Editing a nanobody against a DUF305 domain-containing protein

The target was a DUF305 domain-containing protein from the Patescibacteria group.

Target sequence: MMGGSYTQTRDMDGYSGMHGAMNGMTMGLEGKTGDALDKAFLDGMIIHHEGAVEMAQTLLKGTKRPELIKLGNDIITAQTGEIQMMKDWRSNWFAQ

Starting nanobody, numbered sequentially along its chain: QVQLVESGGGLVQAGGSLRLSCAASGFIENVWRMEWYRQAPGKEREGLATIYSPGHGTRYADSVKGRFTISRDNAKNTVYLQMNSLKPEDTAVYYCNVSVITTAGGTYDYWGQGTQVTVSA

This is the structural model for those sequences.
């Protein structure tokens, strides 16, 4: 449902913005194949993971909940490792 | 303090095989990459083989592809290099490298001191 039939438009702007943001997350890959697809995926996913690690680091500065402390540390460890592997693959596969 | 110790080097005739081992002397966790390098006299250190965390694959330099196999034993914190069809040009000091993720979200590399491999004609 787009463009809203509501008499108030504020929620439709928020709805449209959310839908657009999700499309933005995938637009870098659409239509690509082969090396172009793999390269674009690695570049985008590295950036996404770097953001997630920063969020987890911020979480750990403030949270007192043991469950979130464990989750934040697990996120940092796993996604930093994935960042490093993706950077290796990016360099190894597309150094030319 | 963690140290890596390579073993299994020695003198072997061309066409022969050796298996190198690299073991950590202490506890290591959050390993994302293990590698083997070698350095012959007068040459730069070259990367030979890479193994990532379980299920994330391996990579080989063209000079050793098909002859060398990297593997790991997570239960023993050990990485191996099986070297087959050895040639005199494989003569070098062989080093293992183990890369980890630190608690701060950085990376750190452990290096072994090396083991000599000499392949006679």
């Amino acid at each position: 449902m787009m463009g809203g039939s509501y008499t108030q438009t504020r929620d439709m702007d928020g709805y449209s913005g959310m839908h657009g943001a999700m499309n933005g997350m995938t637009m870098g890959l659409e239509g690509k194949t082969g090396d172009a697809l793999d390269k674009a995926f690695l570049d985008g996913m590295i950036i996404h993971h770097e953001g997630a690690v920063e969020m987890a680091q911020t979480l750990l500065k403030g949270t007192k909940r043991p469950e979130l402390i464990k989750l934040g540390n697990d996120i940092i460890t796993a996604q930093t490792g994935e960042i490093q592997m993706m950077k290796d693959w990016r360099s190894n596969w597309f150094a030319q | 303090q963690v140290q890596l110790v390579e073993s299994g080097g020695g003198l072997v005739q061309a066409g022969g095989s050796l298996r190198l081992s690299c073991a950590a002397s202490g506890f290591i966790e959050n390993v994302w990459r293990m590698e083997w390098y070698r350095q012959a006299p007068g040459k730069e250190r070259e990367g030979l083989a890479t193994i990532y965390s379980p299920g994330h694959g391996t990579r080989y330099a063209d000079s050793v592809k098909g002859r060398f196999t990297i593997s790991r034993d997570n239960a023993k914190n050990t990485v191996y290099l099986q070297m087959n069809s050895l040639k005199p040009e494989d003569t070098a000091v062989y080093y293992c490298n183990v890369s980890v993720i630190t608690t701060a979200g950085g990376t750190y590399d452990y290096w072994g001191q090396g083991t000599q491999v000499t392949v006679s004609a």

Every structure and binding outcome here was a prediction from a modeled interface, and none was measured.

We began in the nanobody's CDR3 loop, with serine in place of Ile101, which had packed against the target's Thr77, Thr80 and Gly81. This mutant ranked better and became the running best. Ser101 still touched both threonines and added a hydrogen bond to the backbone of Thr77. Meanwhile, binder Trp32 reached target Gly81, and binder Thr103 reached target Asn73. The small polar side chain probably let the loop settle closer to the helix.

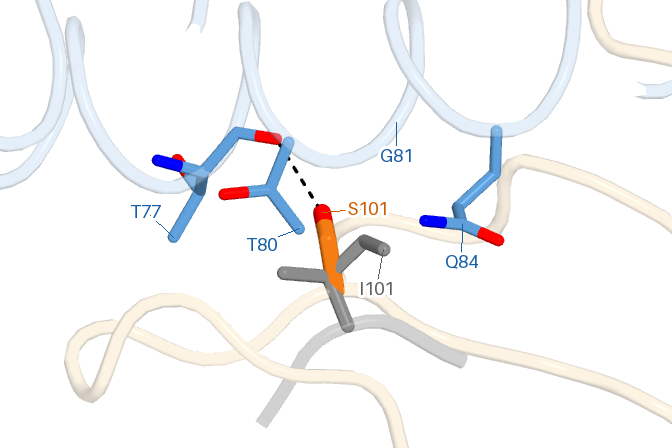
Serine in place of Ile101 near target Thr77, Thr80 and Gly81, with the old side chain gray, the new one orange and target residues blue. In every panel, a dashed line is a polar contact in that particular model; some don't hold up in repeat predictions, and the text doesn't count them.

Next came glycine in place of Thr103, which lay against target Asn73 and Thr77, and glutamate in place of Tyr108, which had no steady contact. The calculation disfavored the pair. Gly103 only grazed the helix, and Glu108 made no lasting contact either. Lost packing at 103 was a plausible cause, though the two edits were not separated.

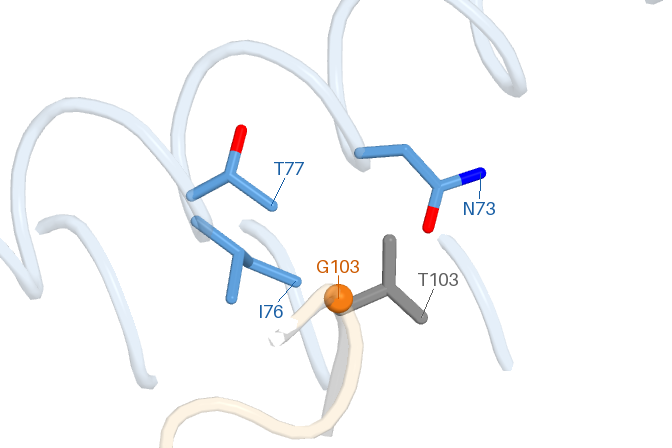
Glycine in place of Thr103, beside target Asn73, Ile76 and Thr77.

Over in CDR1, a mutant had leucine in place of Asn30, which rested on target Thr77. It was a poorer predicted binder. Leucine kept that contact, but a hydrogen bond from the backbone of binder Ala104 to target Gln57 disappeared. The local contacts left the reason unclear.

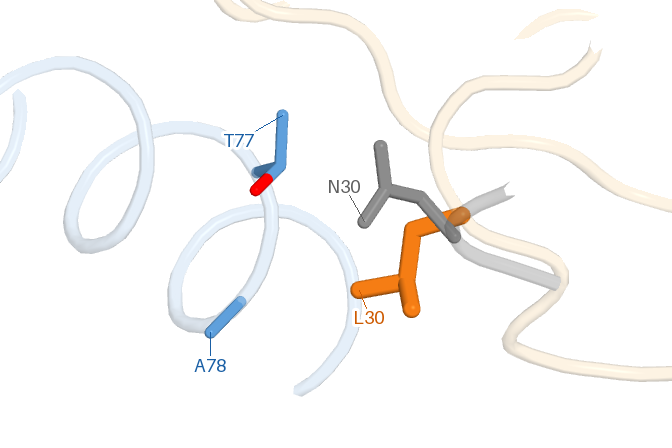
Leucine in place of Asn30, near target Thr77 and Ala78.

What about leucine in place of Ser101, the residue hydrogen-bonded to the target's backbone at Thr77? That mutant ranked far worse. Leu101 packed on target Thr80 and Gly81 without the hydrogen bond, and the whole pose shifted. Binder Asn30, Trp32 and Thr103 lost their contacts with target Thr77, Gly81 and Asn73, respectively. The bulkier side chain seemed to pry the nanobody out of position.

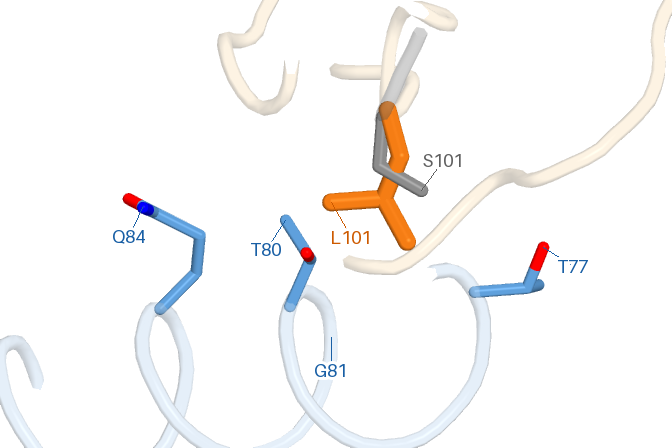
Leucine in place of Ser101 near target Thr77, Thr80 and Gly81, with the old binder laid onto the new pose.

Then we had asparagine in place of Thr103, on target Asn73 and Thr77, with isoleucine in place of Gly105, which brushed target Val53, Gln57, Ile76 and Thr80. By the model, this mutant was much less likely to bind. It could not be placed confidently on the target. Glycine allows tight turns and close approaches, so a branched replacement may have disrupted the loop, although Asn103 could have contributed.

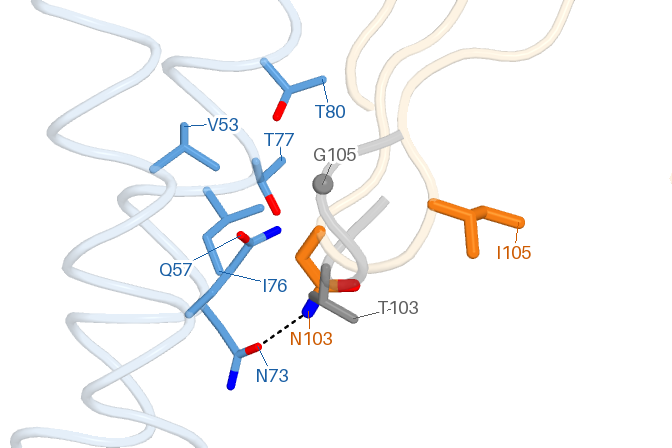
Asparagine in place of Thr103 and isoleucine in place of Gly105, near target Gln57, Asn73, Ile76 and Thr77.

Another mutant combined glycine in place of Thr102, which skimmed target Ile76 and Thr77, with tyrosine in place of Thr103, on target Asn73 and Thr77. It ranked worse. Both new residues touched the same partners as before, so the contacts offered no explanation.

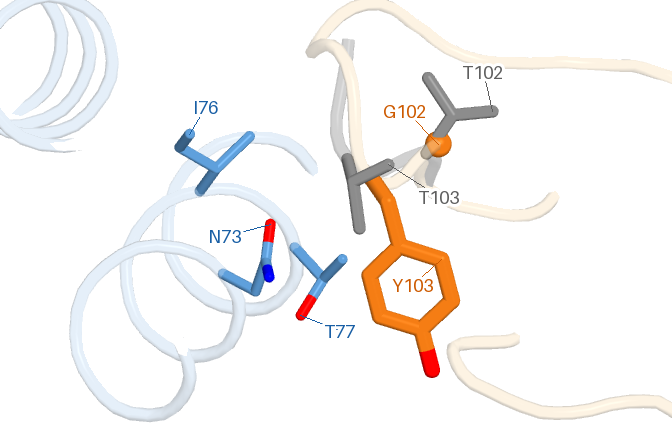
Glycine in place of Thr102 and tyrosine in place of Thr103, beside target Asn73, Ile76 and Thr77.

Now take aspartate in place of Ser101, with its bond to target Thr77, and alanine in place of Gly105, in light contact around target Ile76. The result was a far poorer predicted binder, with no reliable pose. A carboxylate cannot donate a hydrogen bond to a backbone carbonyl as serine can, which may have mattered, as may the added methyl group at 105.

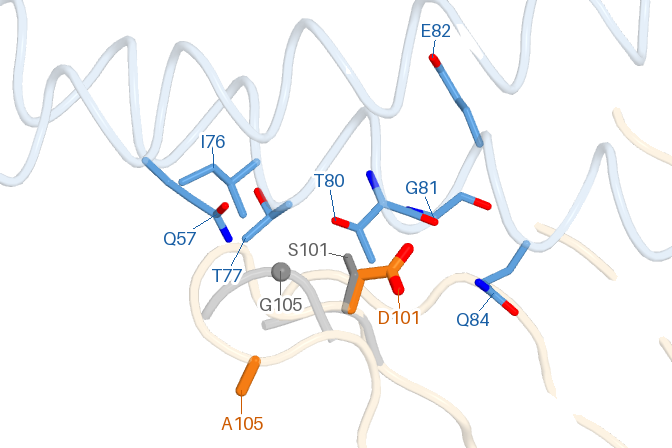
Aspartate in place of Ser101 and alanine in place of Gly105, overlaid on the earlier pose near target Ile76, Thr77, Thr80 and Gly81.

The following mutant had isoleucine in place of Ser53, a CDR2 residue just touching target Met85, and glycine in place of Ser101, which sat on target Thr77 and Thr80. The calculation strongly disfavored it and settled on no convincing complex. Losing the hydroxyl at 101 or crowding position 53 could each have been responsible.

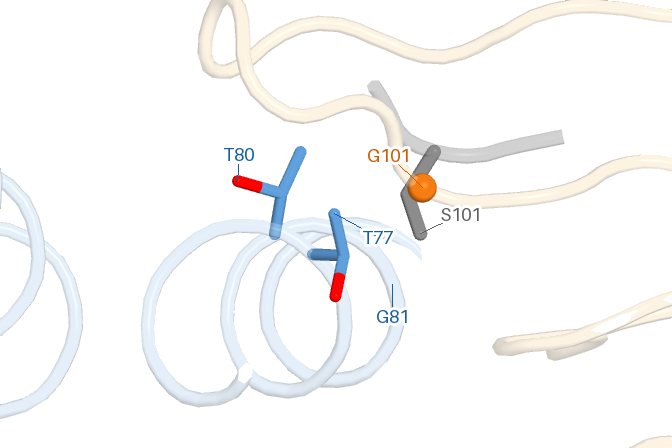
Glycine in place of Ser101, near target Thr77, Thr80 and Gly81.

We moved on to serine in place of Thr103, against target Asn73 and Thr77, and arginine in place of Gly106, which grazed target Thr80. This mutant was more likely to bind, by the model, and both edits entered the running best. Ser103 kept Asn73 and formed a backbone hydrogen bond to Thr77, while Arg106 stayed peripheral. Binder Ser101 gave up packing on Thr77 but gained a hydrogen bond to the backbone of target Gly81, and the bond from binder Ala104 to target Gln57 was lost. The loop apparently reseated along the helix, though neither edit could be credited alone.

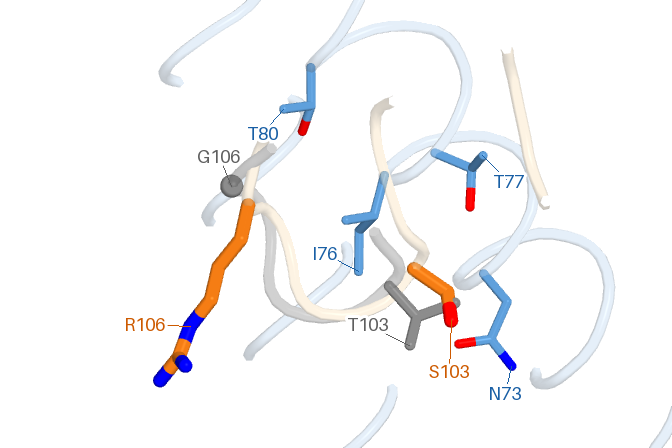
Serine in place of Thr103 and arginine in place of Gly106, near target Asn73, Thr77 and Thr80.

In CDR2, Tyr52 packed on target Met85, Asp88 and Trp89 and hydrogen-bonded to Asp88. The next mutant had tryptophan in place of Tyr52, plus lysine in place of Arg106, at the edge of target Thr80. It was a better predicted binder and took over as the running best. The contact partners were unchanged, including the bond to Asp88. The broader indole ring may have covered the methionine and tryptophan more fully, but its effect was not isolated from the lysine's.

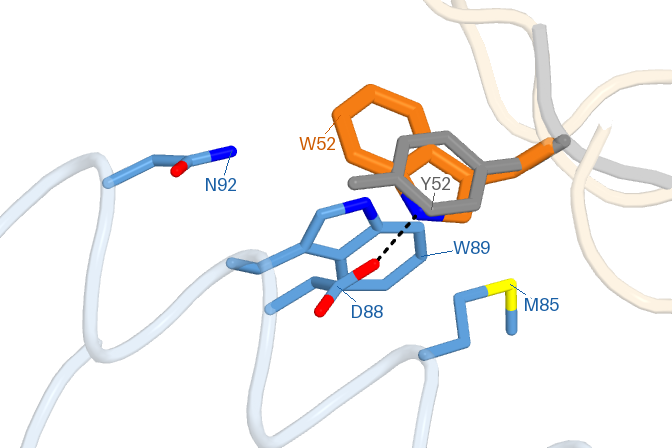
Tryptophan in place of Tyr52, beside target Met85, Asp88 and Trp89.

Then came arginine in place of Trp52, the ring lying on target Met85, Asp88 and Trp89. This single edit ranked far worse, leaving no trustworthy pose. Arginine could in principle pair with Asp88, but the patch evidently preferred an aromatic surface to another positive charge.

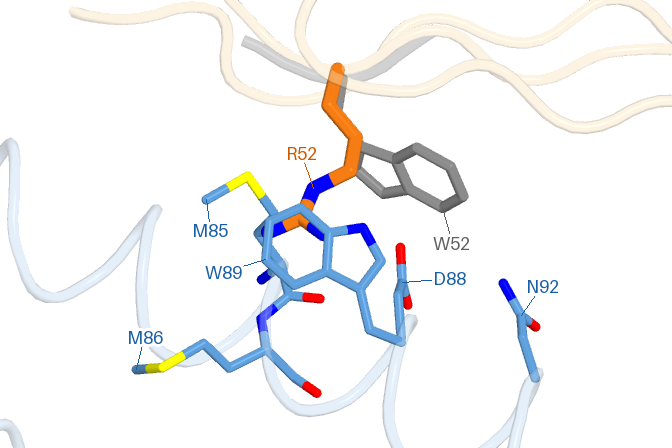
Arginine in place of Trp52, overlaid on the earlier pose near target Met85, Asp88 and Trp89.

Back in CDR3, we had threonine in place of Ser101, now bonded to the target backbone at Thr77 and Gly81, and serine in place of Thr102, which brushed target Ile76, Thr77 and Thr80. The model made this mutant much less likely to bind. Thr101 kept the bond to Thr77 but merely packed on Gly81, and Ser102 no longer reached Thr80. Even one extra methyl group at 101 may have spoiled the geometry, with the neighboring edit possibly adding to the cost.

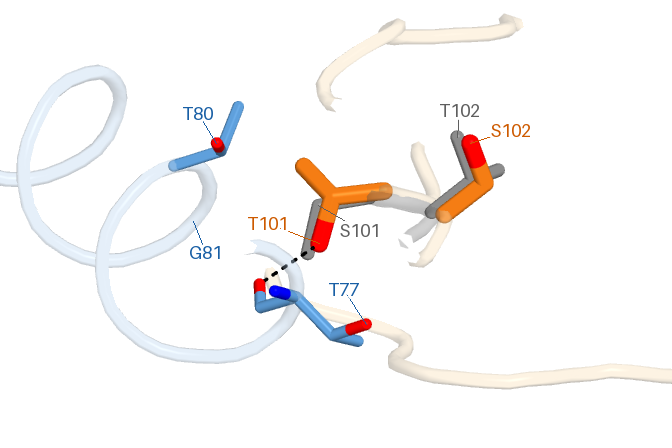
Threonine in place of Ser101 and serine in place of Thr102, near target Thr77, Thr80 and Gly81.

Next was isoleucine in place of that lightly touching Thr102, with arginine in place of Ser103, which held target Asn73 and Thr77. The pair was heavily disfavored by the calculation. Arg103 still packed on Asn73 but lacked the backbone bond to Thr77, and Ile102 slipped away from target Thr80. Binder Ser101 regained its packing on Thr77, suggesting that the larger residues had nudged the loop from its seat.

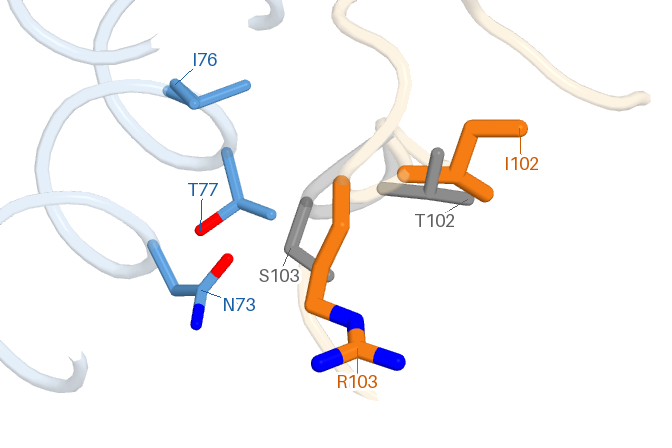
Isoleucine in place of Thr102 and arginine in place of Ser103, beside target Asn73, Ile76 and Thr77.

Consider phenylalanine in place of Ser53, at the fringe of target Met85, together with aspartate in place of Gly105, which skimmed target Gln57, Ile76 and Thr80. This was a much poorer predicted binder, and its placement was uncertain. Both edits enlarged small residues, so either site may have run out of room.

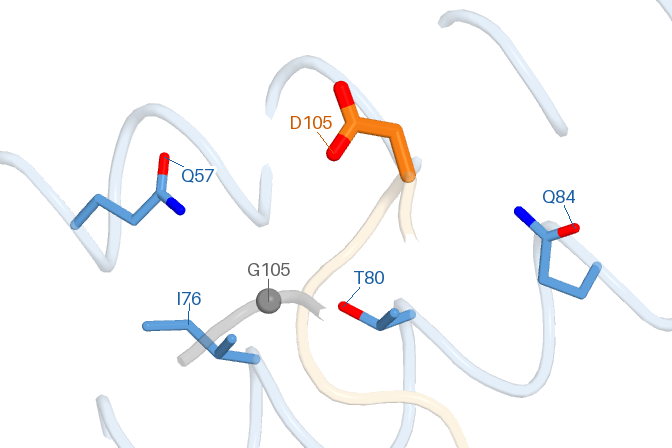
Aspartate in place of Gly105, overlaid on the earlier pose near target Gln57, Ile76 and Thr80.

Another mutant carried arginine in place of Ser101, bonded to target Thr77 and Gly81, and leucine in place of Gly105, close to target Ile76. It ranked far worse, without a dependable pose. Large side chains at these positions probably kept the loop off the helix.

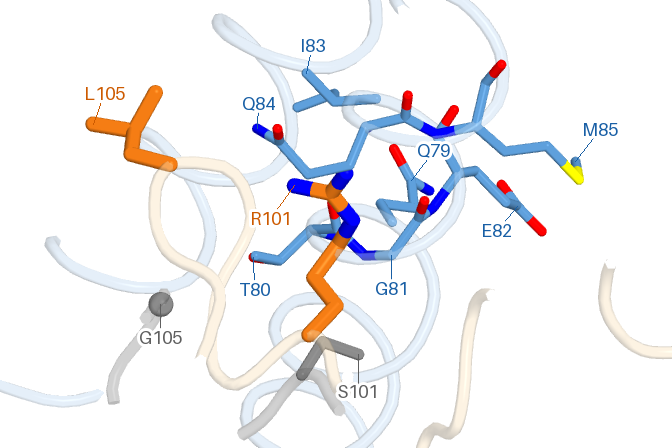
Arginine in place of Ser101 and leucine in place of Gly105, overlaid on the earlier pose near target Thr80, Gly81 and Gln84.

We then had serine in place of Glu29, a CDR1 residue grazing target Thr77, and glutamine in place of Ser101, on target Thr77, Thr80 and Gly81. By the model, binding became far less likely, and no confident complex emerged. Glutamine can donate hydrogen bonds but was perhaps too long for this spot. The share due to Ser29 remained unknown.

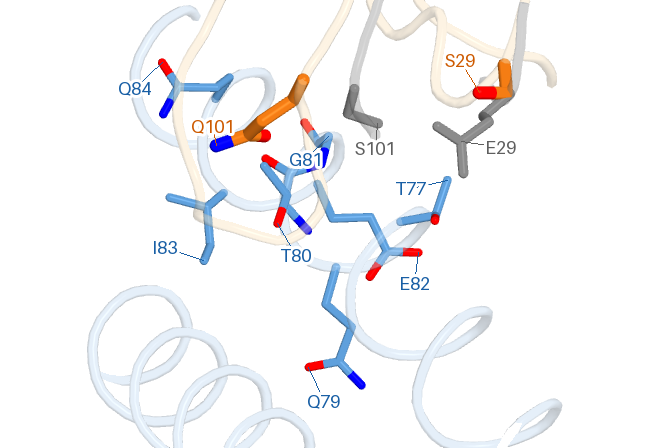
Serine in place of Glu29 and glutamine in place of Ser101, overlaid on the earlier pose near target Thr77, Thr80 and Gly81.

Threonine in place of Ser53, next to target Met85, came with threonine in place of Ser103, on target Asn73 and Thr77. The calculation disfavored this mutant. Thr53 still only brushed Met85. Thr103 packed on both partners but lost the backbone bond to Thr77, and binder Ser101 lost its bond to target Gly81. That hinted that the residue at 103 helped position Ser101.

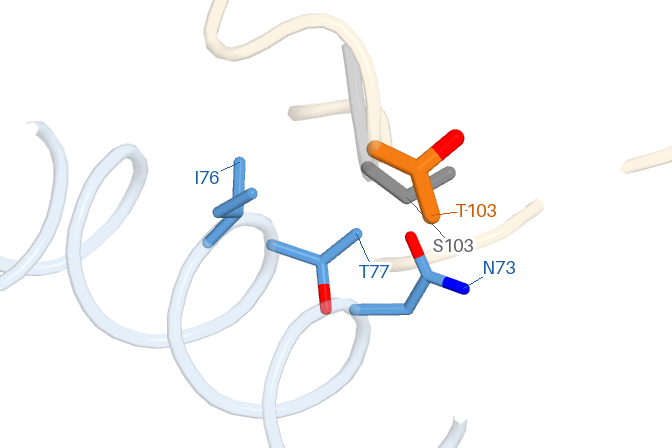
Threonine in place of Ser103, beside target Asn73, Ile76 and Thr77.

Threonine in place of Ser103, at the same target Asn73 and Thr77, was also paired with isoleucine in place of Thr107, which packed on target Gln84. This mutant ranked far worse. Ile107 kept Gln84 and reached target Thr80, but Thr103 held only Asn73, and the same hydrogen bonds vanished again. Their repeated loss pointed to the shared edit at 103, while isoleucine may have deepened the drop.

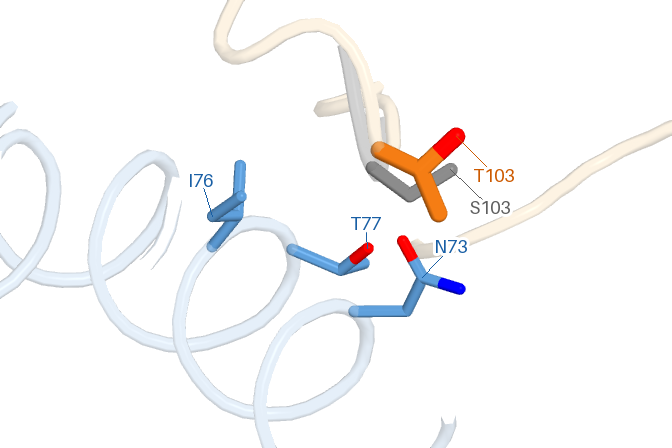
Threonine in place of Ser103, with target Asn73, Ile76 and Thr77 drawn.

Then came isoleucine in place of Ser53, bordering target Met85, and tyrosine in place of Ser103, against target Asn73 and Thr77. The mutant was a far poorer predicted binder and could not be positioned reliably. Tyrosine at 103 had allowed a pose in an earlier background, whereas neither mutant with Ile53 had one, so suspicion leaned toward the isoleucine.

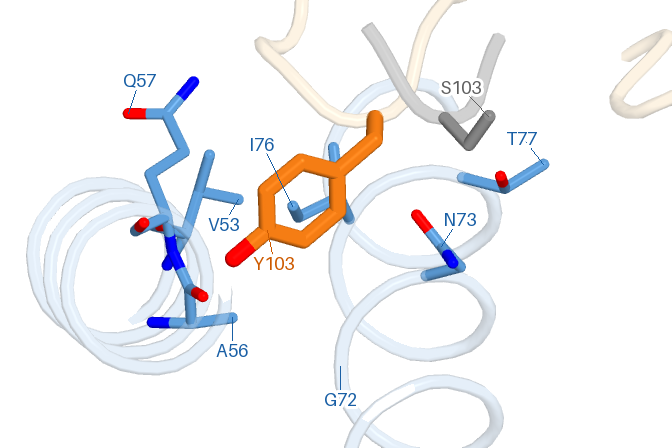
Tyrosine in place of Ser103, overlaid on the earlier pose near target Asn73, Ile76 and Thr77.

The best design overall therefore carried Trp52, Ser101, Ser103 and Lys106. It ranked far better than the starting nanobody, and its predicted interface was moderately confident.

Final sequence: QVQLVESGGGLVQAGGSLRLSCAASGFIENVWRMEWYRQAPGKEREGLATIWSPGHGTRYADSVKGRFTISRDNAKNTVYLQMNSLKPEDTAVYYCNVSVSTSAGKTYDYWGQGTQVTVSA

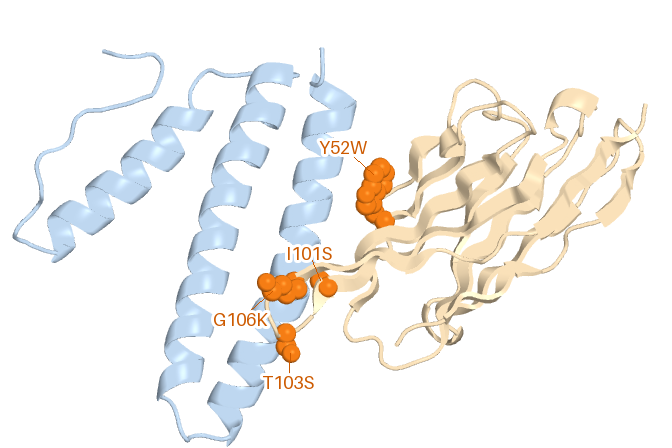
The whole final complex, with the target pale blue, the binder pale orange and side chains that differ from the start as orange spheres.

So what did this target want? Along its helix from Asn73 to Gly81, the predictions favored small polar side chains in the binder: serine at 101, hydrogen-bonding to the backbone of Thr77 and Gly81, and serine at 103, packing on Asn73 and making a backbone bond to Thr77. Around target Met85, Asp88 and Trp89, they favored an aromatic hydrogen-bond donor at binder position 52, with tryptophan in the best design.

Unchanged binder residues carried the rest. Trp32 lay across target Gly81, Gln84, Met85 and Asp88, Arg33 formed a salt bridge with Asp88, and His56 packed on Met85 and Trp89. Asn30, Arg59 and Thr107 rested on target Thr77, Asn92 and Gln84, respectively. Lys106 hardly touched the target, and its own value was unresolved.

The predictions argued against arginine at 52, leucine at 30, and anything larger than serine at 101 or 103, although most edits at those two serines came in pairs. They also favored leaving Ser53 and Gly105 small, again on the evidence of paired edits alone.